# Mutational analysis of a minibinder against SsgA

The target is the sporulation and cell division protein SsgA from Actinomycetospora.

Target sequence: MRVPVVLELVRADRPPVPARVELRYTGAEPYAVLLAFPTAHAREVVWRFSRALLAQGLIEAAGEGDVRLRPLDAPGPDEVVEIELRSPGERALFRAPHEVLRAYLARTQEHIAFGTEHEWLDLDHAVAMLRLAPPTSGVRDVG

Starting binder sequence: SPSSSERLARAAEEARRRAREAAEEDATEEDKEALLEALIEYLKELQPGFEPSERQIERLEEARKRIVREEREARRRR

All structures and binding effects described here are predictions, and none has been measured.

## 1. L46P

L46P, in binder helix 2, ranks far worse than the starting design. Leu46 only grazes target Arg48 and Ala126, yet the variant cannot be placed reliably on the target. Proline lacks an amide hydrogen and restricts the backbone, so it may distort the helix end and the adjoining interface loop.

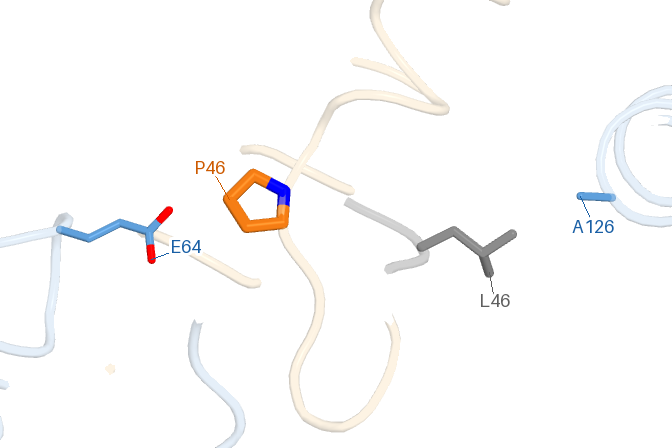
L46P overlaid on the earlier pose near target Glu64 and Ala126, with the old side chain gray, the new one orange and target residues blue. Only one of the repeated predictions is pictured each time, with dashes for its possible hydrogen bonds; a bond that most other predictions lack is treated as absent in the text.

## 2. A12I and R59F

Combining A12I in helix 1 with R59F in helix 3 greatly underperforms the starting design in silico. Binder Ala12 lightly contacts target Leu130, while Arg59 rests against target Leu123 and forms a salt bridge with Asp124. The variant's pose is uncertain. Losing the charge pair is a plausible cause, but the bulkier Ile12 may also contribute.

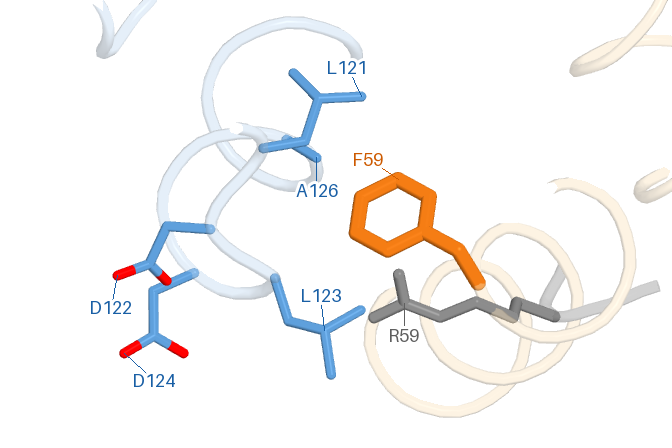
R59F with target Leu123 and Asp124.

## 3. G49D

With the loop mutation G49D, the binder is much less likely to bind than the starting design, by the model. Gly49 skirts target Tyr31 and Ser50, and no dependable complex emerges with aspartate. The loop may need glycine's small size or its backbone freedom.

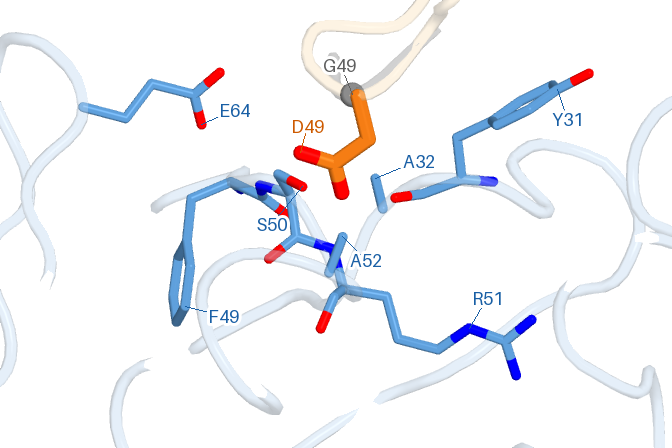
G49D overlaid on the earlier pose near target Tyr31 and Ser50.

## 4. F50W

F50W, in the same loop, is inferior to the starting design by the score. Phe50 sits against a hydrophobic patch formed by target Tyr31, Leu121 and Leu123. The variant's placement is unresolved, suggesting that the larger indole ring fits this patch poorly.

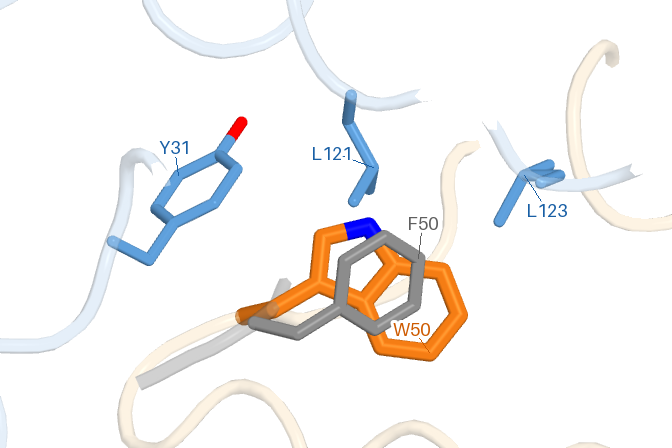
F50W with target Tyr31, Leu121 and Leu123.

## 5. E6R

E6R, in helix 1, ranks better than the starting design and becomes the current lead. Neither side chain keeps a persistent contact with the target, so direct interactions do not explain the gain.

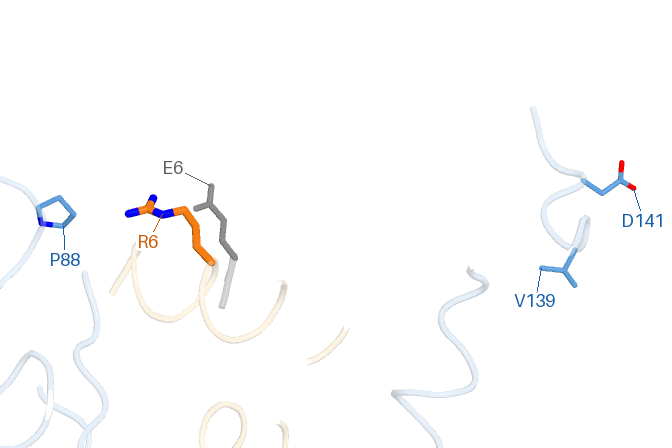
E6R with target Pro88, Val139 and Asp141.

## 6. L39S and I67E

This round pairs L39S in helix 2 with I67E in helix 3, and it ranks far worse than the current lead. Binder Leu39 brushes target Leu130, and Ile67 lies against target Val127. The variant has no well-defined binding mode. Polar replacements could weaken these hydrophobic contacts or the binder's own fold, and their effects cannot be separated.

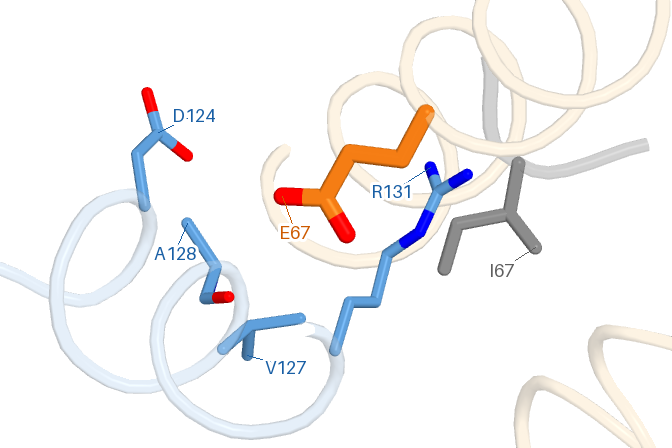
I67E with target Val127 and Arg131.

## 7. L43K and E51V

L43K in helix 2 and E51V in the loop together underperform the current lead in silico by a wide margin. Binder Leu43 contacts target Leu123, whereas Glu51 only just reaches target Tyr31. The variant cannot be docked with confidence. A charged lysine on a nonpolar surface is one possible cause, although neither mutation is tested alone.

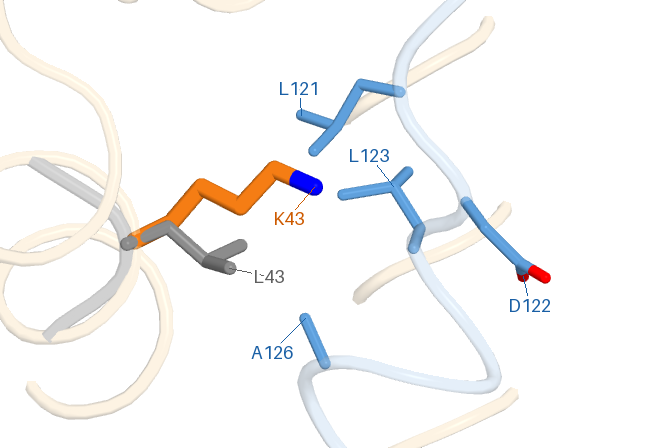
L43K overlaid on the earlier pose near target Leu123 and Ala126.

## 8. Q56E

Q56E, in helix 3, ranks worse than the current lead. Like Gln56, the glutamate hydrogen-bonds to target Tyr31 and contacts His118, but the contact with Leu123 is lost. Binder Arg55 gains a hydrogen bond to target His118, which apparently does not compensate. A negative charge may be unwelcome beside this hydrophobic patch.

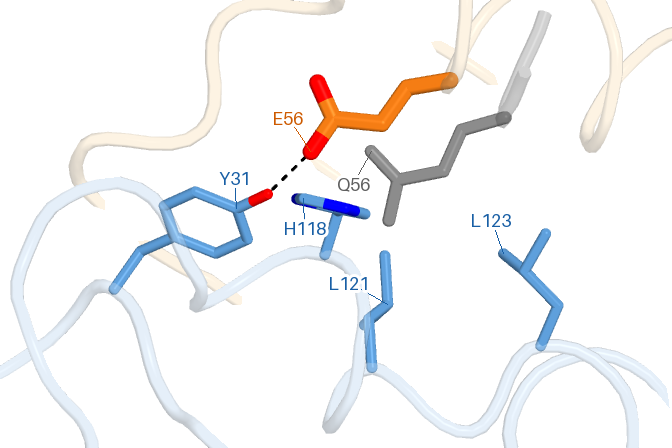
Q56E with target Tyr31, His118 and Leu123.

## 9. A12Q and L46Q

A12Q in helix 1 with L46Q in helix 2 is far superior to the current lead by the score. Both mutations are carried forward alongside E6R.

The old side chains make only marginal contacts. Binder Gln12 now hydrogen-bonds to the backbone of target Leu130 and Leu132. Binder Gln46 rests on target Ala126 and bonds to its backbone, while its own backbone bonds to target Arg48. Further hydrogen bonds to the target backbone appear, from binder Arg16 to Arg131 and from binder Tyr42 to Met129 and Leu130. In exchange, binder Leu43 leaves target Leu123, and binder Gln47 loses its bond to target Ala28.

Glutamine's reach and neutral amide seem to suit the backbone groups available around the end of this target helix. How the gain divides between the mutations is unknown.

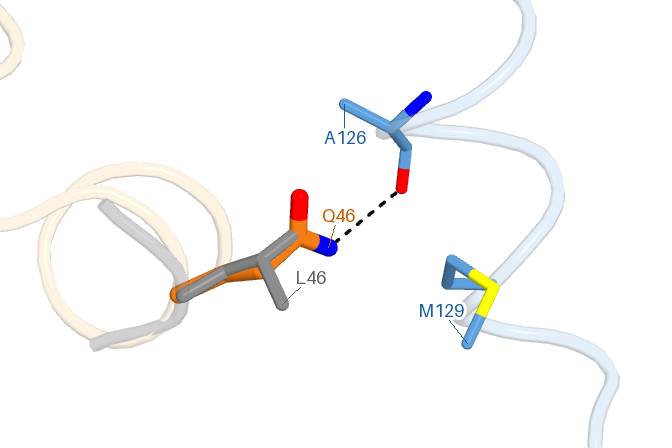
L46Q with target Ala126 and Met129.

## 10. Q56H and E70Q

The helix 3 mutations Q56H and E70Q make binding much less likely than for the current lead, by the model. Binder His56 retains the contacts with target His118 and Leu123, while Gln70 replaces a salt bridge to target Arg131 with a hydrogen bond. Binder Tyr42 loses its bond to target Met129, and binder Ser53 leaves target His118. The missing charge pair may matter, but so may these shifts.

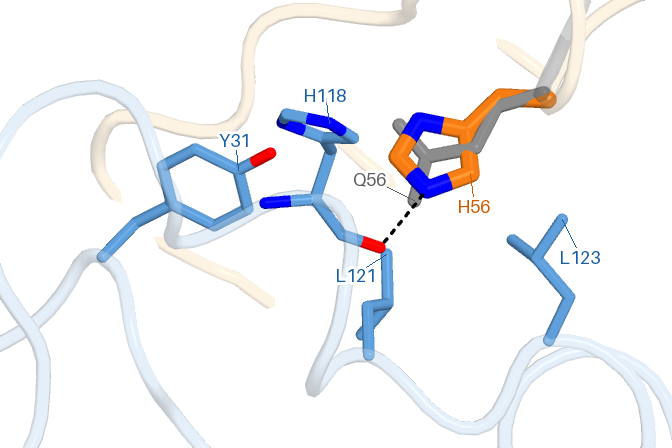
Q56H with target Tyr31, His118 and Leu123.

## 11. P2A and G49N

P2A in helix 1 plus G49N in the loop ranks far worse than the current lead. Binder Pro2 sits against target Ser87 and Pro88, and Gly49 lies close to target Tyr31 and Ser50. As in round 3, the pose becomes unreliable. This fits a need for glycine at position 49, though removing the proline may add to the damage.

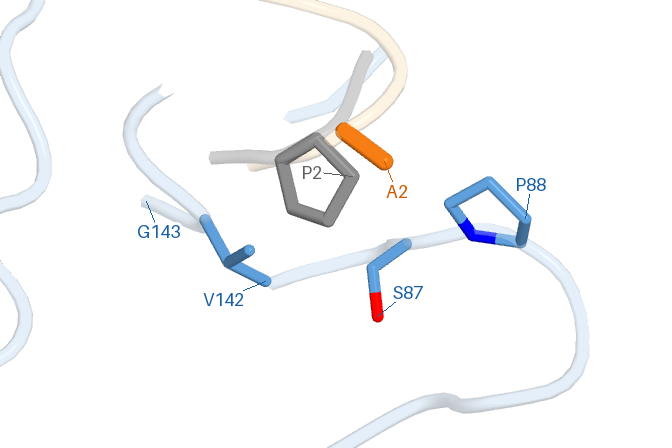
P2A overlaid on the earlier pose near target Ser87 and Pro88.

## 12. A15M and E51S

A variant carrying A15M in helix 1 and E51S in the loop strongly underperforms the current lead in silico. Binder Met15 still contacts target Leu130, and position 51 remains peripheral. However, binder Gln12 loses its hydrogen bond to target Leu132, and binder Arg16 loses those to Arg131 and Leu132. Binder Arg66 also approaches the like-charged target Arg131. Methionine's bulk may displace this target segment, although its effect is not isolated.

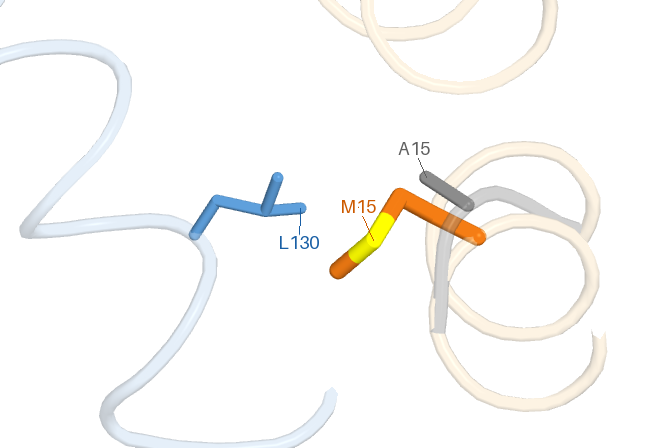
A15M with target Leu130.

## 13. Q12F and L60I

Q12F in helix 1 and L60I in helix 3 give a design far inferior to the current lead by the score. Binder Phe12 trades hydrogen bonds for nonpolar contact with target Leu130 and Ala133, and binder Arg16 also loses its bonds to the target backbone. Unlike Leu60, binder Ile60 scarcely reaches target Leu123. New contacts, from binder Pro2 to target Val45 and Trp47 and from binder Ser3 to target Arg86, appear insufficient to offset these losses.

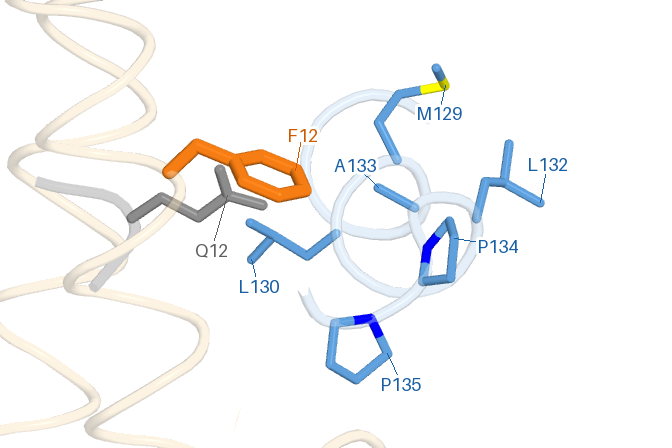
Q12F with target Leu130, Leu132 and Ala133.

## 14. R59I

R59I, in helix 3, ranks far worse than the current lead. Isoleucine preserves contact with target Leu123 but cannot form the salt bridge to Asp124. Binder Leu43 and Phe50 gain contact with Leu123, while binder Arg16 and Tyr42 lose hydrogen bonds to the target backbone. Consistent with round 2, hydrophobic contact seems a poor substitute for the positive charge.

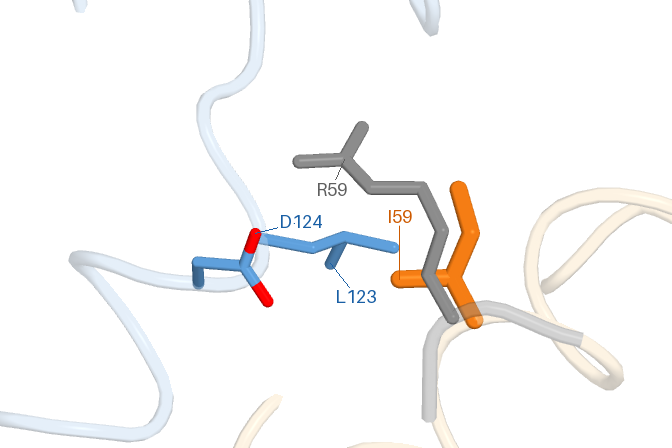
R59I with target Leu123 and Asp124.

## 15. Q47R

The loop mutation Q47R leaves the design far less likely to bind than the current lead, by the model. Gln47 lies against target Leu121, and the arginine variant has no trustworthy placement. Its greater length or repulsion from nearby target Arg48 could be responsible.

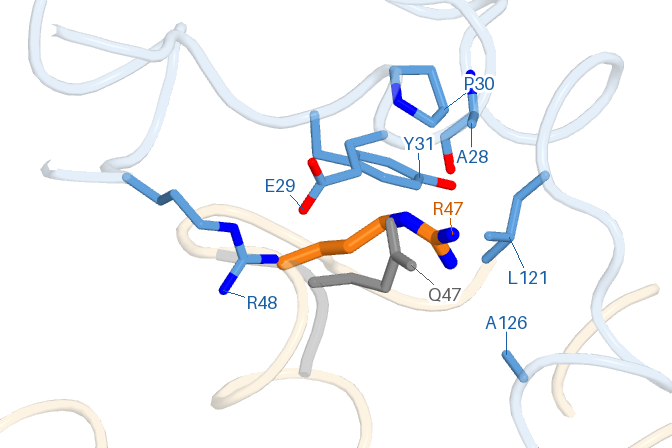
Q47R overlaid on the earlier pose near target Glu29, Arg48 and Leu121.

## 16. Q12A and P48G

The helix 1 reversion Q12A, together with P48G in the loop, heavily underperforms the current lead in silico. Alanine cannot make Gln12's side-chain hydrogen bonds, and glycine removes the ring that meets target Ala32, Arg48 and Phe49. The resulting complex is poorly defined. Either loss could contribute, as could a more flexible loop.

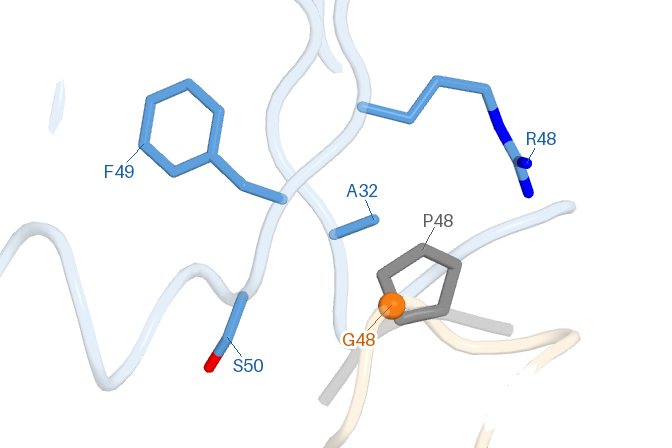
P48G overlaid on the earlier pose near target Ala32, Arg48 and Phe49.

## 17. S1Q and P48F

S1Q at the N-terminus with P48F in the loop is greatly inferior to the current lead by the score. Binder Phe48 keeps proline's partners and adds target Tyr31 and Ser50. Binder Gln1 gives up serine's contact with target Trp47 and its hydrogen bond to Asp66. Among other rearrangements, target Asp66 loses its salt bridge with binder Arg7 and bonds to binder Ser5. Broader contact at position 48 does not ensure a gain, and either mutation may carry the penalty.

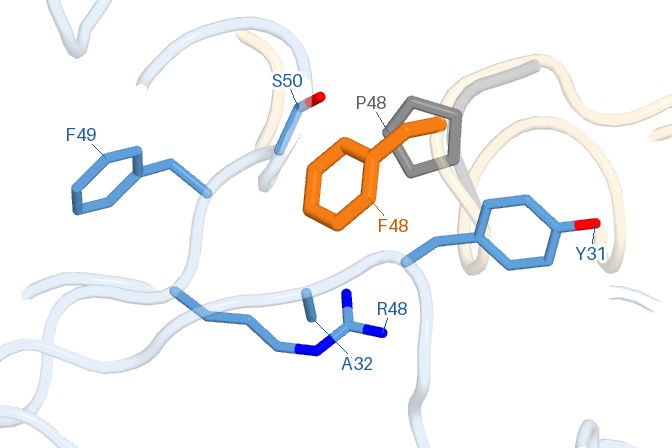
P48F with target Tyr31, Ala32, Arg48, Phe49 and Ser50, the old binder overlaid on the new pose.

## 18. E51D

E51D, in the loop, ranks about level with the current lead and is not retained. Both acidic side chains make only glancing contact with target Tyr31, which probably explains why shortening matters little.

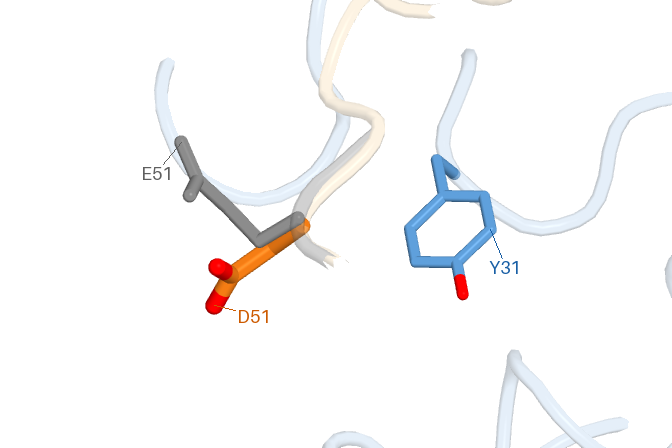
E51D with target Tyr31.

## Final design and target preferences

The best design comes from round 9 and carries E6R, A12Q and L46Q. It ranks far better than the starting design, and its interface is predicted with confidence.

Final binder sequence: SPSSSRRLARAQEEARRRAREAAEEDATEEDKEALLEALIEYLKEQQPGFEPSERQIERLEEARKRIVREEREARRRR

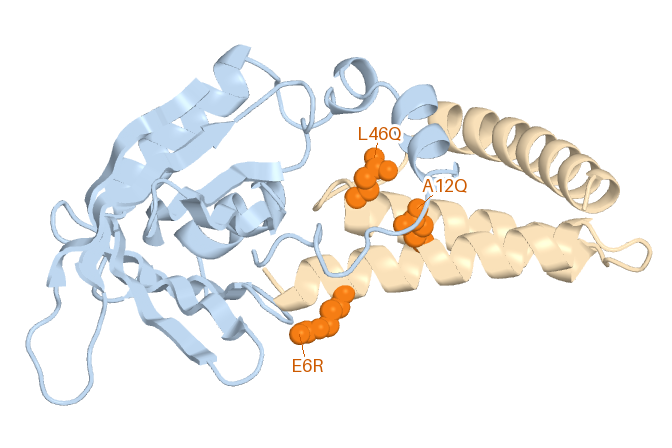
The final complex, with the target pale blue, the binder pale orange and the side chains changed by E6R, A12Q and L46Q as orange spheres.

The predictions favor a binder that hydrogen-bonds to the target backbone between Ala126 and Leu132. Glutamines at binder positions 12 and 46 do this together with Arg16 and Tyr42, while a small Ala15 sits against target Leu130. Binder Leu43, Phe50 and Leu60 provide nonpolar contact with target Ala126, Leu121 and Leu123, respectively. Complementary charges flank this surface, with binder Arg59 facing target Asp124 and binder Glu70 facing target Arg131.

Elsewhere in the binder, the predictions favor neutral Gln56, the original loop from Gln47 to Phe50 and, for unexplained reasons, Arg6. Position 51 accepts either acidic residue. Single mutations argue against proline at 46, arginine at 47, aspartate at 49, tryptophan at 50, glutamate at 56 and isoleucine at 59. Paired mutations suggest, less firmly, keeping Ser1, Pro2 and Pro48, and avoiding bulky hydrophobic residues at 12 and 15 and polar ones at 39, 43 and 67.